Client: The target is a histidine kinase from a Hyphomonadaceae bacterium: MRVIDVLQGKQASLITIFADRPLAEAIALMSAHQVGSVVATDLAGKPIGIITEPDIVSVVAAGGAASLSQRLCAAMRAPAPTCDPDDSVAHALALMTRSRVRYLLAARDGRTFGLVSIGDLVKARLESAELESRVLRDMARGAVLARA
The binder is an antibody Fv, heavy chain then light chain: VH: QVQLQQSDAELVKPGASVKISCKASGYIYGKNNIHWAKQKPEQGLEWIGYINLDDGETKYNEKFKGKATLTADKSSSTAYMQLNSLTSEDSAVYFCKRGNVDHWGQGTTLTVSS VL: DIQMTQSPASLSVSVGETVTITCRASENIDYLLAWYQQKQGKSPQLLVYAASTLQDGVPSRFSGSGSGTQYSLKINSLQSEDFGSYYCQHYGGGLQTFGGGTRLEIK

The predicted pose of the binder on its target:
């Protein structure tokens, strides 16, 4: 299973916000879409970073609720961490672990295909593992019944 | 392509109960809450409460506690709202809504008539 | 509980005019505000969310603005299909609070 397969099953559009906007506005976008991250862009709409719920928690922990008037660019992870849309789910999870990131922007040749979270990839891998485990249990059950 | 399909219009007598359904389809991110709202003719929208389709968590507007009961069937992805002890004040269109800003059901008209 | 005060309650205008509808929240709602259009007999249709973000497919003559307790929906160069009712909605804290609505009628 590839990152692009997960994206095609997930959503049609990338949720973006200009990096100079207040953090509070990014929270309102996250809440509207019920997502844990949004992509920060430059004025031309080019992705330049990612802001996440943990980033916002860190900002509030350091400076209280008043800190939510800060611009996204002051708190976002930049540059946006990326993967190839043809990368396997396992490869992307390993990249997230090594890079200590929970989101990857799927991009190739300056084109953006979407954003995947660690949860998206874990879910996809878990579903694949459950299907494989079910098949193995059914094969084992058949073998046990044949011996009986 | 999130969709919400509500049950058909209801005509009922005062004192009765009615159960309105809202069947959800399509994938959503985040919490799978189904919100309900009431709209009397030529009037505004009034939030009733929500139920989470995955874990059954509910929250009610205090005004509707005792009037409305929210339940869900996880296997069919269907939320239900039961309205009890109906009066003419309960005549309205009732909407279900999935998520914080979108997606709305088509509405279910309830008419309470003697 | 957060209360939303929407004004005006009704407005009679001609095609081509510019309209502004406002919502005031009882406390800071930090951009957690959406705007809806509702045609008679239909469900509300999302226009704007996060105070200023236009929903996909909504014409650019619609715009939202505001912060804190004061928010506005602006309709430039009003079209005949724009008449109907408009509602603001606060969506913070797992609750939903609607403004009283604005009926926009064509003169």
Which part of the target does it sit on?

Consultant: A surface built mostly from helices, with K10, A24, E25, A28, L29, S31, A32, H33, L68 and K123. Loop residues Q11, R21, P22 and Q34 join in, as do T16 and I17 on strands. So the site mixes a small nonpolar patch around A28, L29 and A32 with charged and polar residues at its edges. Antibody numbering here simply counts along each chain. Structures and outcomes alike are computed, and no experiment has checked them.

Client: Start with light-chain Y91M, in CDR-L3. Up, down, or flat: binding after this substitution?

Consultant: Down, and by a wide margin, in the prediction. The starting design stays the running best. There, light-chain Y91 lies against the target's S31 and A32, and its side chain hydrogen-bonds to the backbone of target A28. With M91 the model no longer settles on a trustworthy placement, so there are no new contacts to read. Methionine is nonpolar but has neither an aromatic ring nor a hydroxyl, and losing one or both probably hurts; this mutant can't say which.

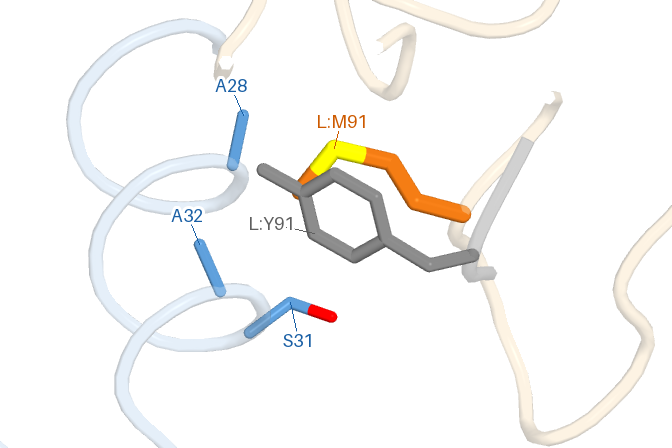
Light-chain Y91M near target A28, S31 and A32, with the old side chain in gray, the new one in orange and the target's residues in blue. Here and below, any dashes link polar atoms that lie close in one sampled model; only those that persist from model to model count as bonds in the text.

Client: Next, light-chain T53Y, in CDR-L2. Rank it against the running best: which binds the target more strongly?

Consultant: The variant is predicted to be stronger, so T53Y is carried forward. T53 touches only target L29. Y53 keeps that contact and adds packing and a hydrogen bond to target E25. Elsewhere, heavy-chain Y27 now packs on target K123 and light-chain D56 hydrogen-bonds to target S13, while light-chain S52 gives up its hydrogen bond to E25. A likely reason for the gain is that tyrosine is large enough to cover L29 and polar enough to bond with E25.

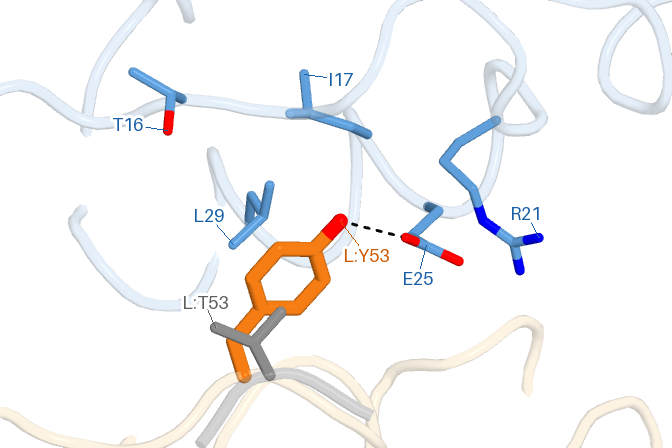
Light-chain T53Y near target T16, I17, R21, E25 and L29.

Client: Light-chain L32D, in CDR-L1. If we introduced it, should we expect the binder to improve?

Consultant: No, expect a steep decline, according to the model. The running best keeps L32, whose nonpolar side chain rests on target A28. With D32 the predicted complex loses any dependable arrangement. The plausible reason is charge: aspartate is poorly suited to a spot that faces a small nonpolar residue.

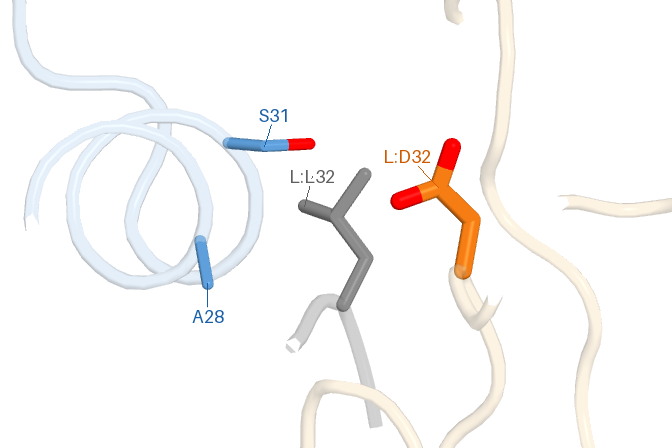
Light-chain L32D near target A28 and S31.

Client: Back to light-chain position 53, now with Y53N. For my report I need a short answer, if you would be so kind: what is the expected effect on binding?

Consultant: Expected to diminish binding, so Y53 stays. The tyrosine packs on target E25 and L29 and hydrogen-bonds to E25; N53 keeps only the contact with L29. Asparagine is polar, yet it makes no contact with E25 in the model. Its smaller size and missing ring may explain that. The lesson is that a polar group alone does not replace tyrosine here.

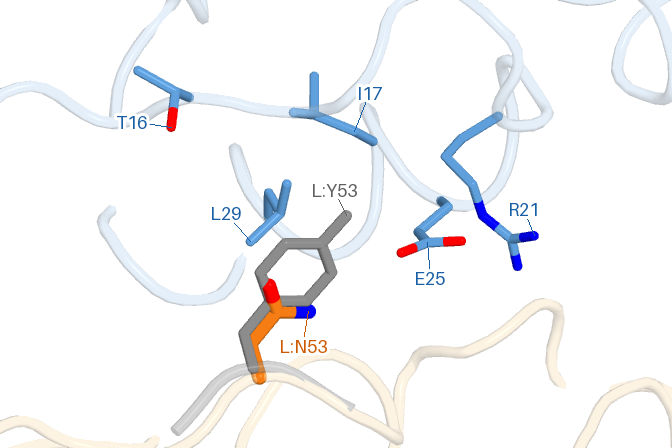
Light-chain Y53N near target T16, I17, R21, E25 and L29.

Client: Then its neighbor, light-chain S52R, also in CDR-L2. Up, down, or flat?

Consultant: Up, in the prediction, and S52R joins T53Y in the running best. By this stage S52 makes only slight contact with target E25. R52 packs on E25 and forms a salt bridge with it, and that pairing of opposite charges is the likely source of the gain. There are costs: R52 also sits near target R21, a like charge, and light-chain D56 loses its hydrogen bond to target S13. The prediction favors the exchange overall.

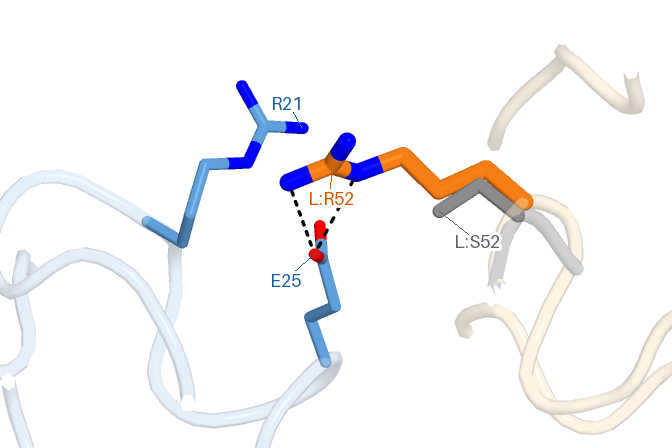
Light-chain S52R near target R21 and E25.

Client: Is the charge needed, or just the bulk? Take light-chain R52F and rank it against the running best: which binds the target more strongly?

Consultant: The reference is predicted to bind more strongly, so R52 remains. F52 still packs on target E25, but the salt bridge is gone. Phenylalanine also removes the like charge near target R21, and that relief evidently doesn't make up the difference. The comparison suggests that, beside an acidic residue, positive charge is worth more than bulk.

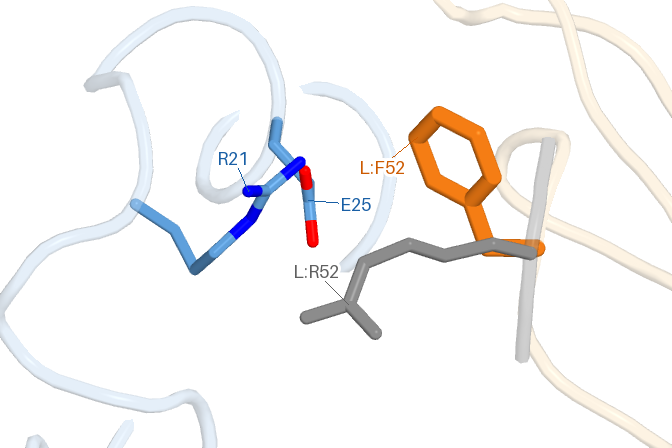
Light-chain R52F near target R21 and E25.

Client: Over to the heavy chain: G30R, in CDR-H1. If we introduced it, should we expect the binder to improve?

Consultant: No, expect no meaningful change, by the prediction; G30 is kept. This one is instructive, because the contacts alone would suggest a gain. G30 only grazes target Q34. R30 packs on Q34, hydrogen-bonds to the backbone of target V35 and forms a salt bridge with target E53. The contacts don't explain why none of this helps. New interactions may carry costs that a contact list doesn't show.

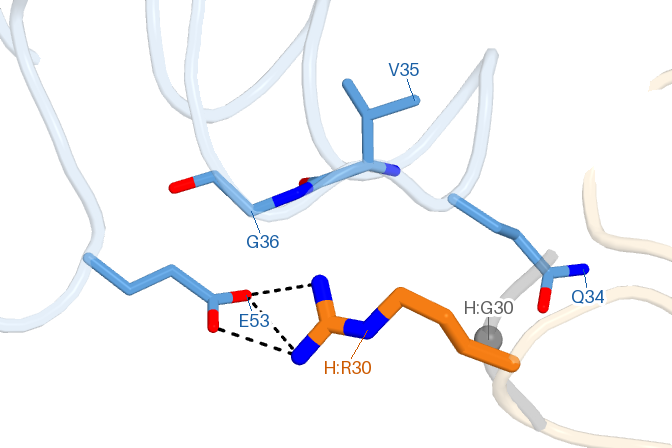
Heavy-chain G30R near target Q34, V35, G36 and E53.

Client: Light-chain position 52 again, with R52T. The short answer for my report, please: what is the expected effect on binding?

Consultant: Expected to diminish binding, so R52 holds its place. T52 makes only marginal contact with target E25, losing both the packing and the salt bridge. Threonine is small and uncharged, much like the original serine. Across S, R, F and T at this position, the predictions consistently favor the one positively charged side chain.

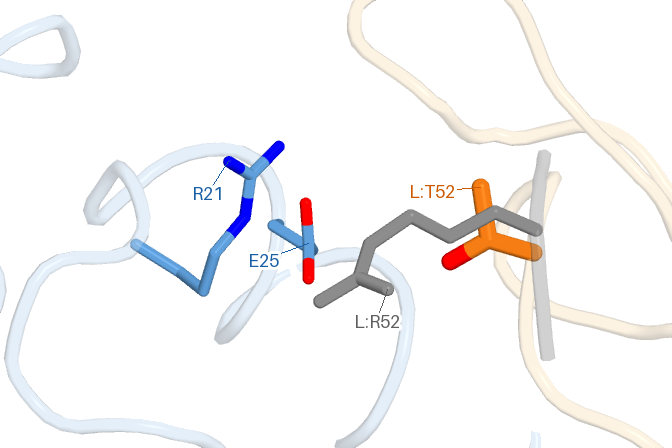
Light-chain R52T near target R21 and E25.

Client: Heavy-chain D102F, in CDR-H3. Up, down, or flat: binding after that?

Consultant: Up, as modelled, and D102F is carried forward alongside T53Y and S52R. D102 has no steady contact with the target. F102 packs on target A32 and H33, so a residue that was idle at the interface now takes part. The probable reason is that a large aromatic side chain offers nonpolar surface to A32 and a ring to H33, where aspartate offered only a charge without a partner.

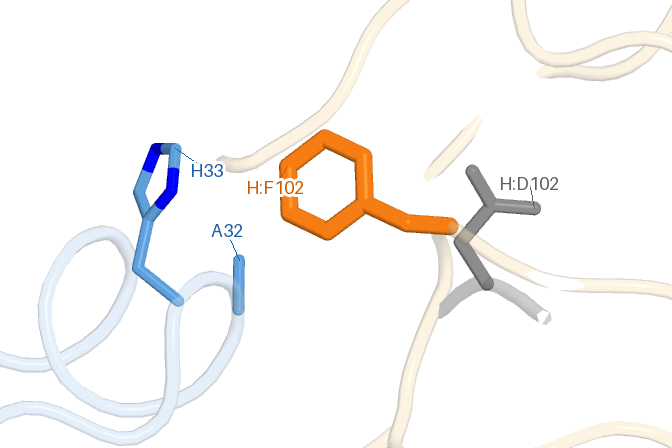
Heavy-chain D102F near target A32 and H33.

Client: Light-chain Y49D, a framework position. Rank it against the running best: which binds the target more strongly?

Consultant: The reference, by a large predicted margin, so Y49 stays. Although it is framework, Y49 packs on target L29, A32 and H33 and hydrogen-bonds to H33. D49 keeps the hydrogen bond but loses all the packing, and the whole pose shifts. On the heavy chain, the backbones of Y29 and K31 lose their hydrogen bonds to target Q34, and N100 loses its bond to the backbone of target S31. Swapping a broad aromatic surface for a small charged group is the likely trigger. One surviving hydrogen bond is not enough.

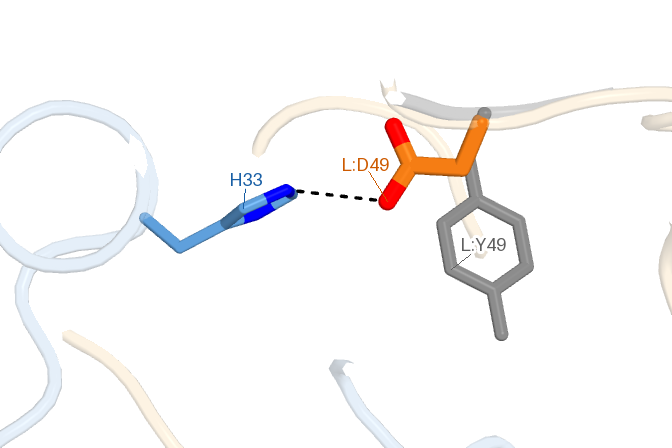
Light-chain Y49D near target H33, with the old binder laid onto the new pose.

Client: Light-chain position 91 once more, this time Y91F. If we introduced it, should we expect the binder to improve?

Consultant: No, expect no meaningful change, on the prediction; Y91 is retained. F91 keeps the packing on target S31 and A32 and loses only the hydrogen bond to the backbone of A28. Set beside Y91M, which fared far worse in the starting design, this suggests that the aromatic ring matters here and the hydroxyl matters little.

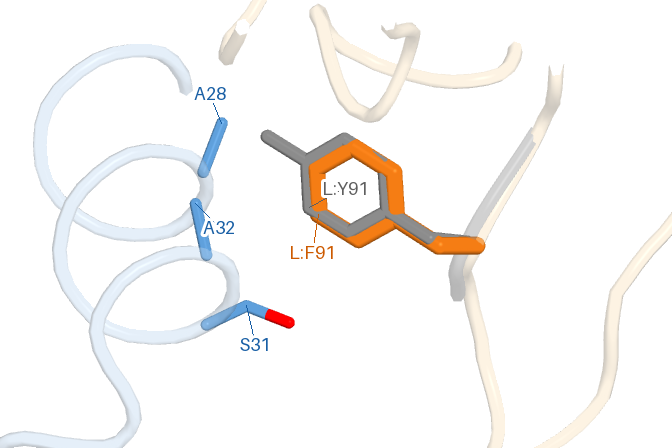
Light-chain Y91F near target A28, S31 and A32.

Client: And light-chain Y49R? The short answer, if you would: what is the expected effect on binding?

Consultant: Expected to diminish binding severely; Y49 stays. R49 abandons target L29, A32 and H33. In a shifted pose it forms a salt bridge with target D20 but also lies against target R71, a like charge. With Y49D, this shows that both a negative and a positive side chain fail at this position in the predictions, probably because neither replaces the aromatic packing.

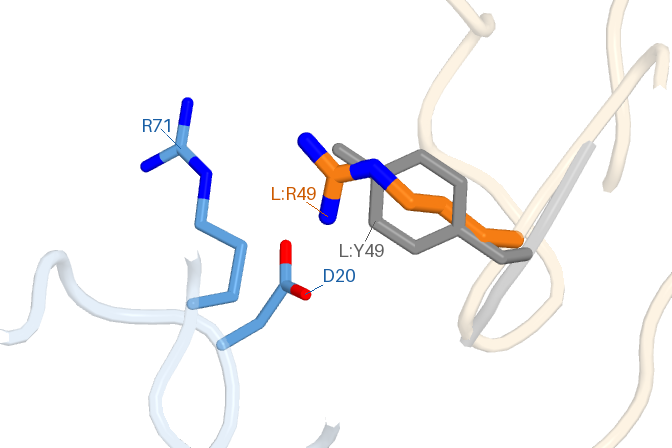
Light-chain Y49R near target D20 and R71, with the old binder laid onto the new pose.

Client: Heavy-chain G99H, in CDR-H3. Up, down, or flat?

Consultant: Down, and heavily, in the prediction, so G99 is kept. G99 barely meets target Q34, whereas H99 packs on it. The price is paid nearby: heavy-chain N100 loses its hydrogen bonds to target S31, both to the side chain and to the backbone, and the Y29 backbone loses its bond to Q34. Histidine's bulk, where glycine had no side chain, probably disturbs its neighbors.

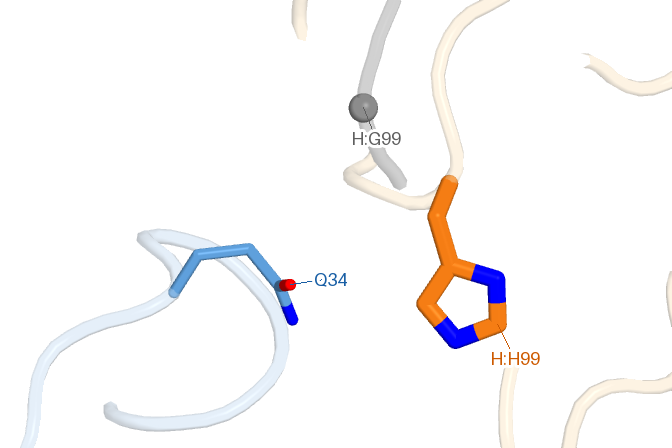
Heavy-chain G99H near target Q34.

Client: Heavy-chain Y29W, in CDR-H1. Rank it against the running best: which binds the target more strongly?

Consultant: Neither; they look equivalent in the prediction, and Y29 is kept. Both residues pack on target K10, and both hydrogen-bond to Q34 through their own backbone, which a side-chain change need not disturb. One large aromatic replaces another, and the contacts stay the same.

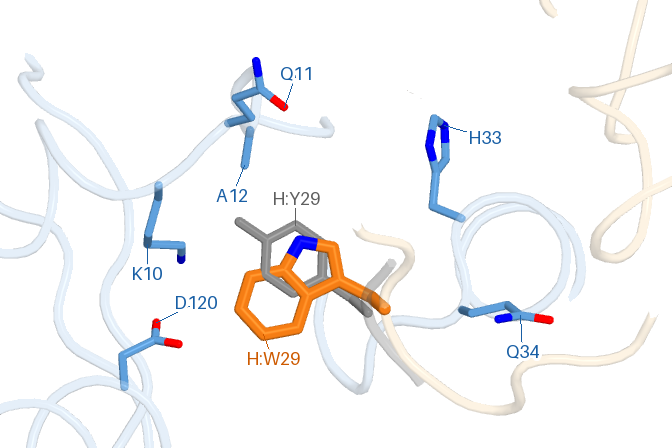
Heavy-chain Y29W near target K10, Q11, A12, H33, Q34 and D120.

Client: So where does that leave the best design?

Consultant: With light-chain T53Y and S52R plus heavy-chain D102F, which together are predicted to be far better than the start. Its sequence: VH: QVQLQQSDAELVKPGASVKISCKASGYIYGKNNIHWAKQKPEQGLEWIGYINLDDGETKYNEKFKGKATLTADKSSSTAYMQLNSLTSEDSAVYFCKRGNVFHWGQGTTLTVSS VL: DIQMTQSPASLSVSVGETVTITCRASENIDYLLAWYQQKQGKSPQLLVYAARYLQDGVPSRFSGSGSGTQYSLKINSLQSEDFGSYYCQHYGGGLQTFGGGTRLEIK

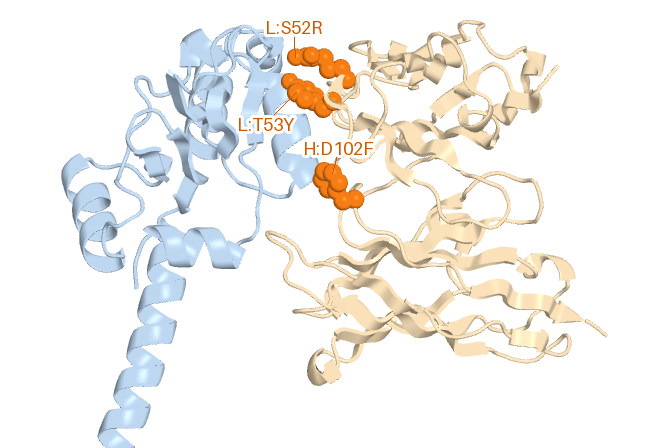
The whole final complex, target in pale blue and binder in pale orange, with the side chains that differ from the start as orange spheres.

Client: What does this target want from a binder?

Consultant: The predictions favor aromatic side chains over the nonpolar patch and its rim. Light-chain Y49 should remain tyrosine among the options tried, since aspartate and arginine both fail badly. Light-chain 91 needs a ring, with or without the hydroxyl. Heavy-chain 102 gains from phenylalanine against A32 and H33, and heavy-chain 29 accepts tyrosine or tryptophan.

Around target E25, they favor arginine at light-chain 52 for its charge and tyrosine at 53 for its combined size and polarity. Light-chain 32 should avoid aspartate, with leucine the safe choice facing A28. Heavy-chain 99 is best left as glycine, so that N100 can hold S31. Heavy-chain N100 and V101 and light-chain D30, Y31 and A50 also touch the target, but no mutant tests them, so their importance is open.

Above all, avoid charge where the surface is nonpolar, avoid bulk beside residues already well placed, and don't count contacts as proof: G30R adds several and is predicted to gain nothing.